# Refining a nanobody against dephospho-CoA kinase

The starting design was a 122-residue nanobody modelled against dephospho-CoA kinase from Tissierellia bacterium.

Target sequence: MIFKVGITGDIASGKSTVTSYLRKKGFTVIDADAISRSMTKDGSSVLREIEASFPGVVHDRKLDRKKLGRMVFSDPQKRKQLNAILHPLIRKEIRRQLDESGQIVFLDAPLLYEGGYEKEMDVVIYLALSKELQLERLMLRDGLSRQEALERMHSFDVPREEKMRKSYVIDNSGSFEDLLEKVDIFLDAFGLEKLR

Starting nanobody: QVQLQESGGGLVQAGGSLRLSCAASGSVLSILTTGWYRQAPGKEREFVATIDRVGNANYADSVKGRFTISRDNAKNTVYLQMNSLKPEDTAVYYCAVSKENGATNPEDMDYWGQGTQVTVSS

The predicted pose of the binder on its target:
Amino acid sequence: MIFKVGITGDIASGKSTVTSYLRKKGFTVIDADAISRSMTKDGSSVLREIEASFPGVVHDRKLDRKKLGRMVFSDPQKRKQLNAILHPLIRKEIRRQLDESGQIVFLDAPLLYEGGYEKEMDVVIYLALSKELQLERLMLRDGLSRQEALERMHSFDVPREEKMRKSYVIDNSGSFEDLLEKVDIFLDAFGLEKLR
Amino acid sequence: QVQLQESGGGLVQAGGSLRLSCAASGSVLSILTTGWYRQAPGKEREFVATIDRVGNANYADSVKGRFTISRDNAKNTVYLQMNSLKPEDTAVYYCAVSKENGATNPEDMDYWGQGTQVTVSS
Repeated sequence: MIFKVGITGDIASGKSTVTSYLRKKGFTVIDADAISRSMTKDGSSVLREIEASFPGVVHDRKLDRKKLGRMVFSDPQKRKQLNAILHPLIRKEIRRQLDESGQIVFLDAPLLYEGGYEKEMDVVIYLALSKELQLERLMLRDGLSRQEALERMHSFDVPREEKMRKSYVIDNSGSFEDLLEKVDIFLDAFGLEKLR
Repeated sequence: QVQLQESGGGLVQAGGSLRLSCAASGSVLSILTTGWYRQAPGKEREFVATIDRVGNANYADSVKGRFTISRDNAKNTVYLQMNSLKPEDTAVYYCAVSKENGATNPEDMDYWGQGTQVTVSS
């Protein structure tokens, strides 16, 4: 049986630091965003189904992502329709890659809960960052106003509190070394070092 | 699937102490909350104490200051130290676990142990 660990977290929470560290230790980390992008790359078979549901978005076996985005942006029913086409394929590919892994695998998914992928995981790591640090990073790095940063922080379909309630929480309000130590504590507490 | 094995129950005089153990096996890596619950004859099962993976504990008001829950992550074992026992503490004590943090209601628990009897004589 393959043990499956989801990784998600707050905006700017240091997820890439954790996934890079895990890879250095020899763990397999699957990138859900890369999988999602690969489902709709040029020539993909799913593009036929997308064109049937959203006429005019596929030309010469290539997806016009801007046009599709405009069609679904303000239409919840069209977003649901597109998700119904794509999520089964993304989930199937994530499942395939999880099943090809060794005794343990990590799934890096920023929208892990919003996509329902937590149900495929044995445990989820939630990287928590204090509200103040999230605001600071969004305002300084992305140039957002405080109100815009707060809106970005609250733009997720699944509430942060629910995600943290269902997850093993790792707080990243300290140093880089503190974060790596907490990852090591997680690995040791769950006996995962022996599974890589 | 998680299996839970309670131990440490028995007969004790009022004012005495007992230490219950709950050893978890199986898919233990999914457990975020472990708790103790008790059921006296003819009563509903009630919350006693919970503990999360990092050691944060919650207690029912009726046991605060007398009971202490603790955990040993390396052994996948949770303990309930019961001091200053009273006859009204007499019950079958159940260990239970949840895949969620902060679970306290019996309905929130995903797996249950078989129970261990605690009898406090006056």

All structures and outcomes here were computed, so statements about binding describe the quality of a predicted interface, untested by experiment. Numbering is sequential along each chain rather than by an antibody scheme.

In the nanobody's CDR1, Leu29 lay against the target's Phe3 and Phe190, and Leu32 against its Ser167 and Tyr168. Arg53 of CDR2 also rested on target Phe190. In CDR3, Glu100 formed a salt bridge with target Arg165, while Asn101 hydrogen-bonded to the target backbone at Arg165 and Ser167. Every mutation below was made in the nanobody, with this design as the first lead.

## 1. p.Leu29Phe

The p.Leu29Phe mutant's predicted affinity was about the same as that of the starting design, which remained the lead. Leucine had touched target Phe3 and Phe190, whereas phenylalanine kept only Phe3. An aromatic ring offered no evident advantage beside these aromatic neighbours.

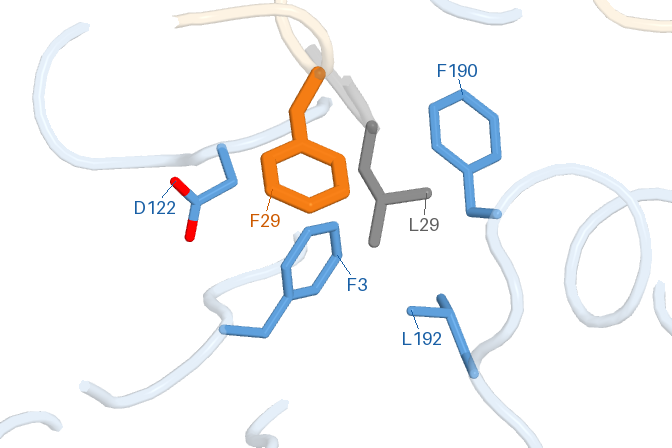
Close-up of p.Leu29Phe, with the old side chain gray, the new one orange, and target Phe3, Asp122, Phe190 and Leu192 blue. Only one of the repeated predictions is pictured each time, with dashes for its possible hydrogen bonds; the discussion ignores those that don't recur across predictions.

## 2. p.Ser30Tyr/p.Arg53Val

With p.Ser30Tyr/p.Arg53Val, modelled binding suffered, and the pair was dropped. Ser30 had grazed target Asp122, and Arg53 had leaned on target Phe190. The mutant could not be placed reliably, and either added bulk at 30 or lost reach at 53 may have been responsible.

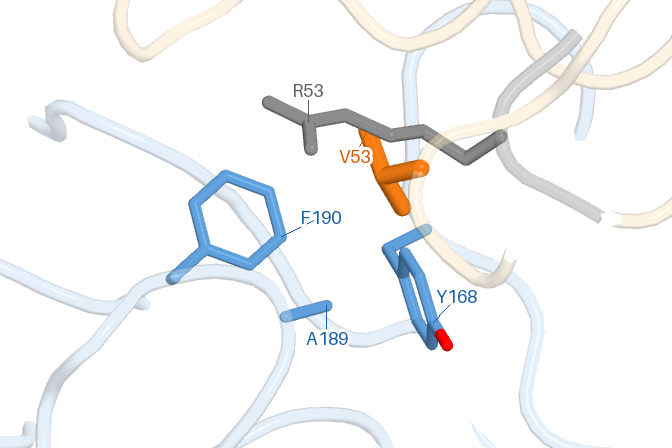
The p.Arg53Val mutation beside target Tyr168, Ala189 and Phe190.

## 3. p.Leu32Gly

For p.Leu32Gly, computed binding deteriorated versus the current lead, which was kept. No dependable pose emerged. Glycine has no side chain to replace leucine's contact with target Ser167 and Tyr168, which probably explains the loss.

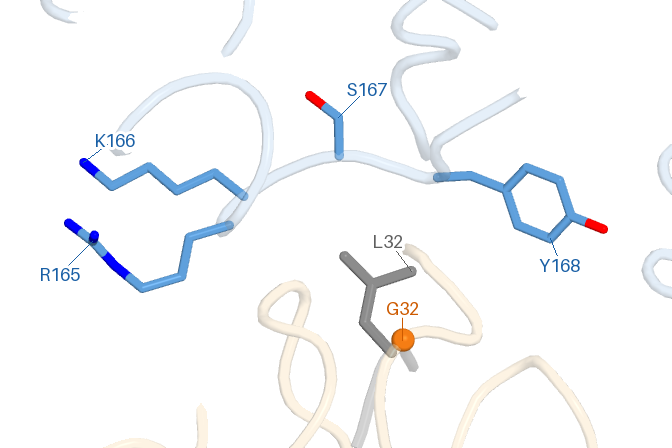
The p.Leu32Gly mutation near target Ser167 and Tyr168.

## 4. p.Asn101Thr

The p.Asn101Thr mutant's predicted affinity was lower than the current lead's, and it was set aside. Asparagine had made a backbone-to-backbone hydrogen bond with target Arg165 and another bond to the backbone of Ser167. The mutant's placement was uncertain, but branched threonine may have suited that geometry poorly.

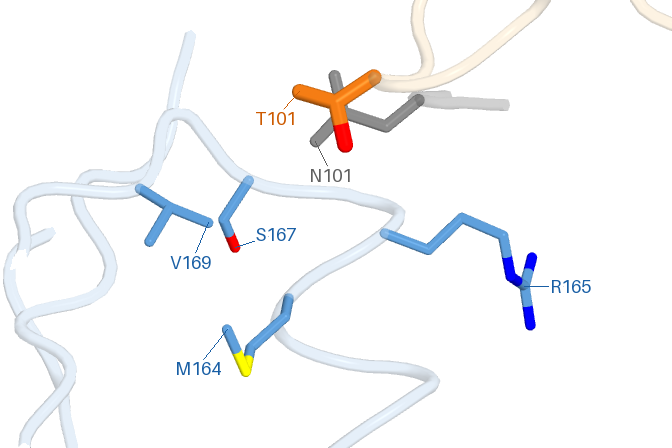
The p.Asn101Thr mutation with target Met164, Arg165, Ser167 and Val169.

## 5. p.Leu32Met

With p.Leu32Met, expected binding suffered, so leucine stayed. Its contacts with target Ser167 and Tyr168 gave way to an unresolved pose. Methionine is also hydrophobic but is unbranched and more flexible, suggesting that shape mattered here.

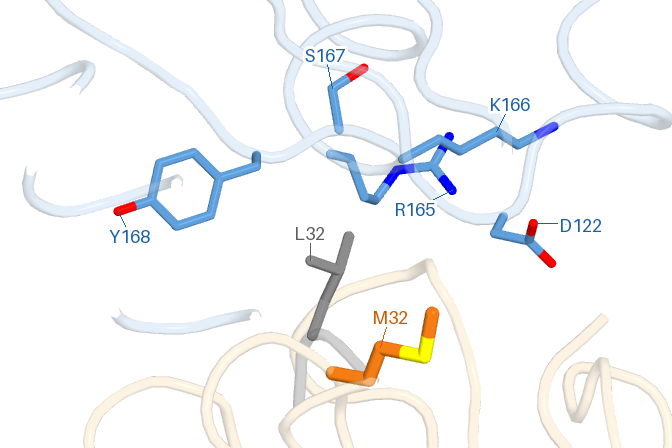
The p.Leu32Met mutation near target Asp122, Ser167 and Tyr168.

## 6. p.Ser30Gly

For p.Ser30Gly, predicted binding improved greatly, and this mutant became the current lead. Serine had only brushed target Asp122, and glycine brushed Asp122 and Val123. So small a difference does not explain the gain, although glycine's size and backbone freedom may have let CDR1 settle more comfortably.

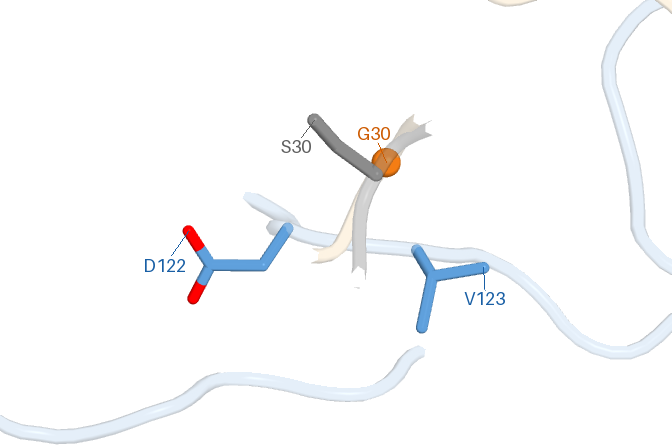
The p.Ser30Gly mutation beside target Asp122 and Val123.

## 7. p.Leu32Ala/p.Glu100Gln

The p.Leu32Ala/p.Glu100Gln mutant's computed affinity was far lower than the current lead's, and it was discarded. In the lead, Leu32 touched target Ser167, Tyr168 and Phe190, while Glu100 paired with target Arg165. The mutant, which had no trustworthy pose, gave up hydrophobic bulk and a negative charge together, so the two effects could not be separated.

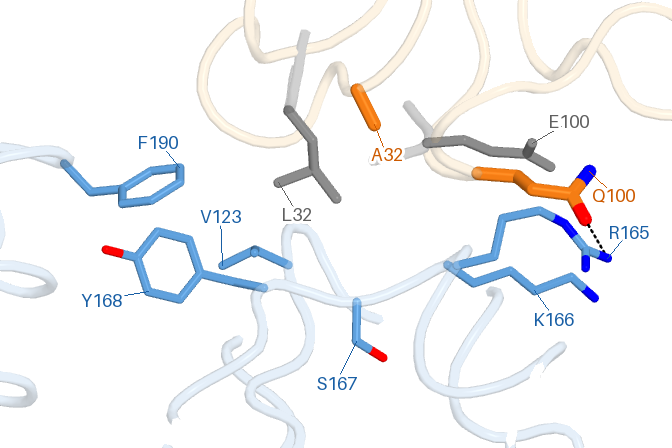
The p.Leu32Ala/p.Glu100Gln pair with target Arg165, Ser167, Tyr168 and Phe190.

## 8. p.Leu29Arg

With p.Leu29Arg, modelled binding improved, giving a new lead. Arginine kept leucine's contacts with target Phe3 and Asp122 and lost Phe190, but added a salt bridge to Asp122 and hydrogen bonds to the backbone of Met1 and Ile2. Its hydrocarbon stem and charged tip seemed to suit this partly aromatic, partly polar patch. Elsewhere, framework Asn73 gained a hydrogen bond to the backbone of target Ala189, while nanobody Leu32 lost touch with target Tyr168.

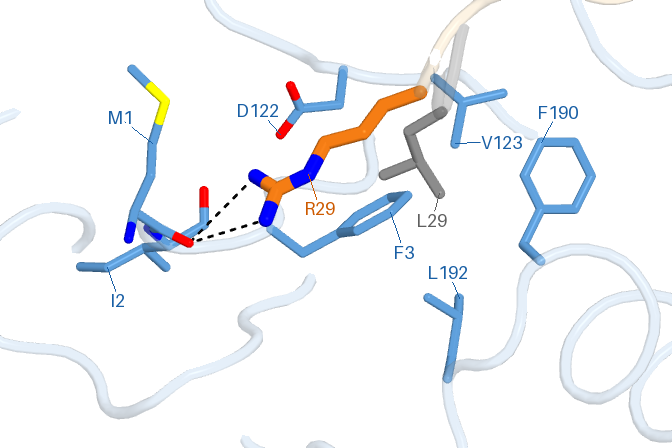
The p.Leu29Arg mutation among target Met1, Ile2, Phe3, Asp122 and Phe190.

## 9. p.Ile31Tyr

For p.Ile31Tyr, predicted binding held roughly steady, and the lead was unchanged. Both side chains merely skimmed target Phe190. Nanobody Arg29 exchanged its bonds to target Met1 and Ile2 and its packing against Asp122 for contact with Phe190, including a backbone hydrogen bond, while Leu32 regained target Tyr168. These shifts may have cancelled out.

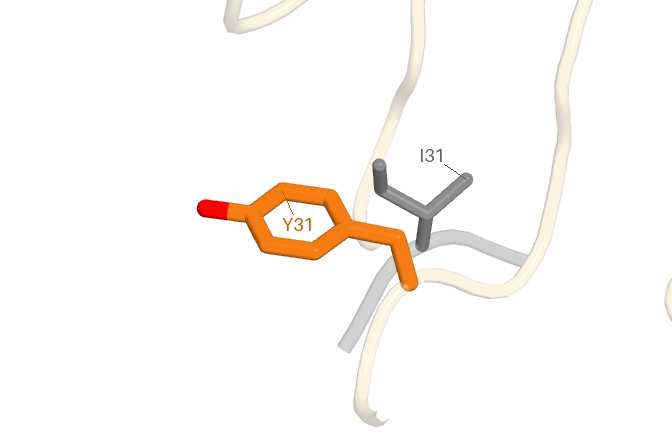
The p.Ile31Tyr mutation, with no target residue near enough to draw.

## 10. p.Glu100Ala

The p.Glu100Ala mutant's expected affinity was about the same as the current lead's, and it was not adopted. Alanine lost the salt bridge and nearly all contact with target Arg165, while nanobody Leu32 recovered target Tyr168. The bridge may have been worth little overall, as often happens when charges must shed water to pair.

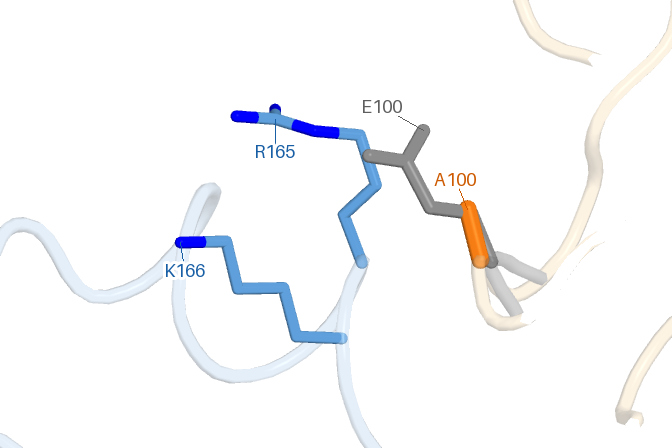
The p.Glu100Ala mutation beside target Arg165 and Lys166.

## 11. p.Thr33Ile/p.Glu100Leu

With p.Thr33Ile/p.Glu100Leu, computed binding improved, and both mutations entered the current lead. Position 33 made no consistent target contact before or after. Leu100 gave up glutamate's salt bridge but still lay against target Arg165, plausibly along its hydrocarbon stem, and nanobody Asp108 now paired with that arginine's charge. Leu32 also regained target Tyr168. Neither mutation was tried alone, so an indirect contribution from Ile33 remained possible.

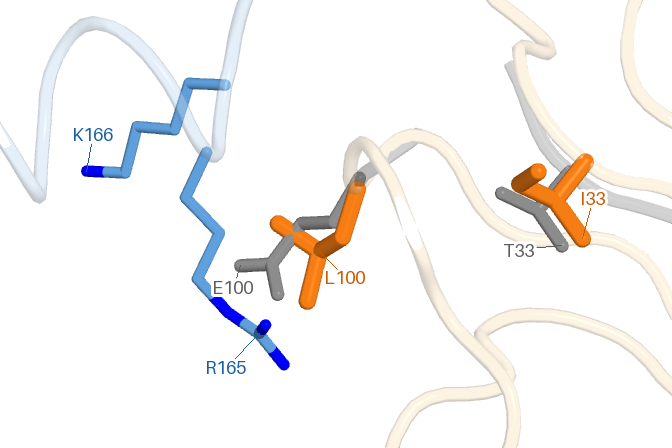
The p.Thr33Ile/p.Glu100Leu pair with target Arg165 and Lys166.

## 12. p.Leu32Phe/p.Asn101Glu

For p.Leu32Phe/p.Asn101Glu, predicted binding deteriorated sharply, and the lead stood. Leu32 had sat against target Ser167 and Tyr168, while Asn101 had hydrogen-bonded to the backbone of target Met164 and Arg165. No reliable pose was found. A bulky ring or a longer, charged side chain could each have disturbed these close fits.

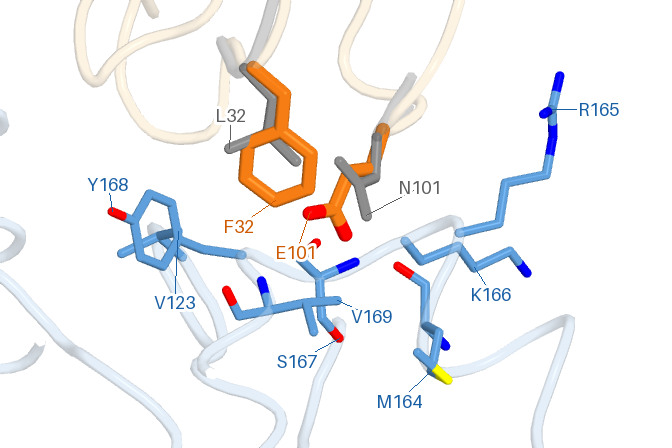
The p.Leu32Phe/p.Asn101Glu mutant laid onto the earlier design's pose, near target Met164, Arg165, Ser167 and Tyr168.

## 13. p.Val54Trp

The p.Val54Trp mutant's modelled affinity was far lower than the current lead's, so valine stayed. This CDR2 residue had nestled against target Tyr168 and Ile185. The mutant could not be positioned with confidence, and tryptophan was probably too large for that hydrophobic spot.

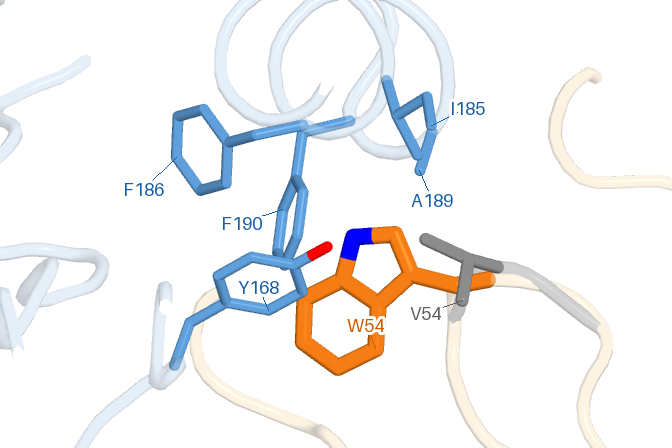
The p.Val54Trp mutant laid onto the earlier design's pose, near target Tyr168, Ile185 and Phe186.

## 14. p.Leu32Phe

With p.Leu32Phe alone, expected binding suffered badly, and the mutation was rejected. Phenylalanine kept target Ser167 and Tyr168 and added Val123 and Phe190. However, nanobody Arg29 and Asn101 lost their hydrogen bonds to target Met1 and Met164, respectively. The ring may have made room for itself at the expense of the wider interface.

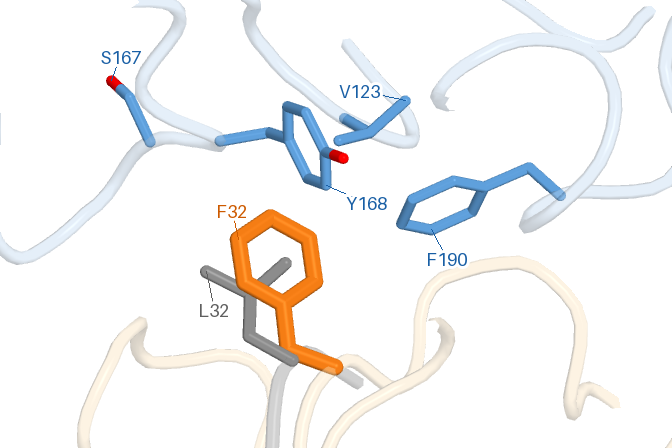
The p.Leu32Phe mutation among target Val123, Ser167, Tyr168 and Phe190.

## 15. p.Gly30Phe

For p.Gly30Phe, computed binding deteriorated versus the current lead, so glycine remained. Phenylalanine pressed against target Asp122, which glycine had hardly reached, and nanobody Asn73 gained packing against target Ala189, but Leu32 lost target Tyr168. A nonpolar ring is a poor partner for a carboxylate, and its bulk may also have shifted the loop.

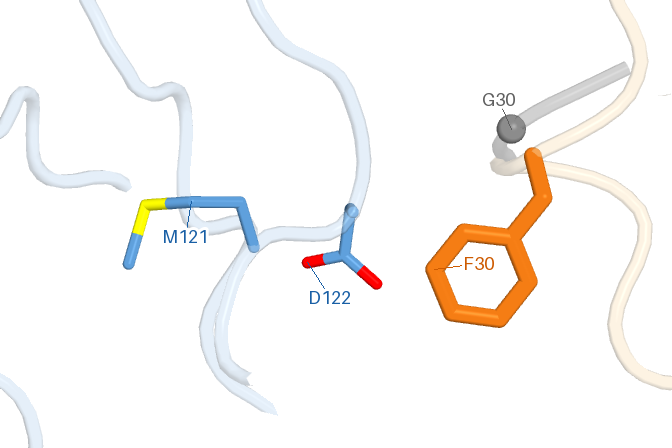
The p.Gly30Phe mutation beside target Met121 and Asp122.

## 16. p.Leu32Ile

The p.Leu32Ile mutant's predicted affinity was far lower than the current lead's, and it was not kept. Isoleucine held target Tyr168 but lost Ser167. Nanobody Val54 also lost Tyr168 and Asn101 its bond to target Met164, although Leu100 gained contact with target Lys166. Moving the side chain's branch closer to the backbone apparently unsettled the neighbouring loops.

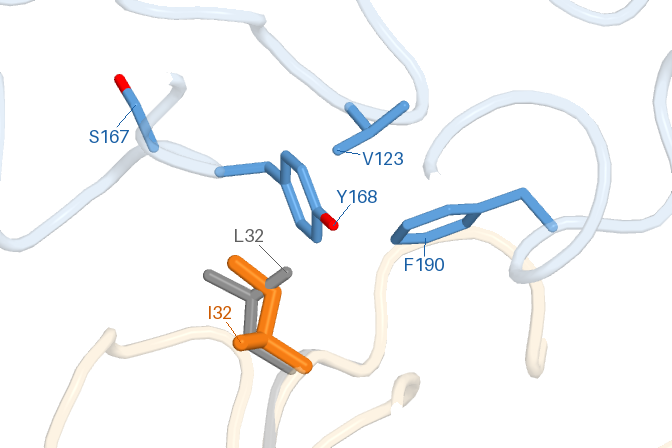
The p.Leu32Ile mutation among target Val123, Ser167, Tyr168 and Phe190.

## The final design and what this target wants

The best design was mutant 11, carrying p.Leu29Arg/p.Ser30Gly/p.Thr33Ile/p.Glu100Leu. Its interface was modelled with confidence, and its predicted binding was far better than the starting design's.

Final nanobody: QVQLQESGGGLVQAGGSLRLSCAASGSVRGILITGWYRQAPGKEREFVATIDRVGNANYADSVKGRFTISRDNAKNTVYLQMNSLKPEDTAVYYCAVSKLNGATNPEDMDYWGQGTQVTVSS

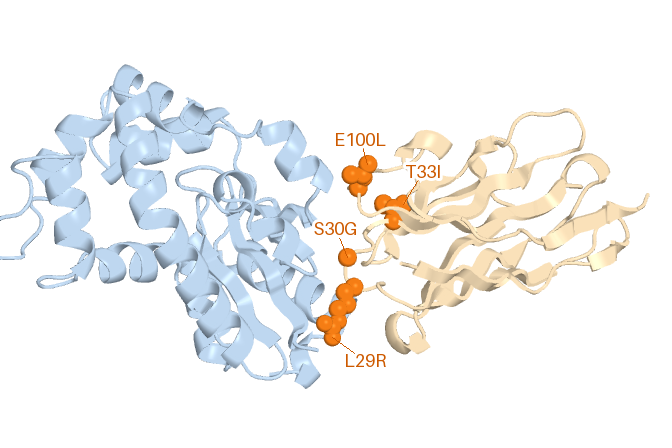
The whole final complex, with the target pale blue, the nanobody pale orange, and side chains that differ from the start as orange spheres.

The predictions favored closely fitted hydrophobic side chains around target Tyr168: leucine at nanobody position 32, where every mutant carrying a replacement fared worse, and compact valine rather than tryptophan at 54. They also favored polar anchors, with Arg29 reaching target Asp122 and the N-terminal backbone, and Asn101 bonding to the backbone at target Met164 and Arg165. Nanobody Arg53 and Asn73 bonded to the backbone of target Ala189, though neither was tested alone.

Position 100 did not need a negative charge. Leucine there, introduced together with Ile33, lay against target Arg165 while Asp108 supplied the salt bridge. Position 31 tolerated tyrosine, and position 30 did best as glycine. The predictions argued against aromatic bulk at 30, 32 or 54, against replacing Asn101, and against even conservative substitutes for Leu32.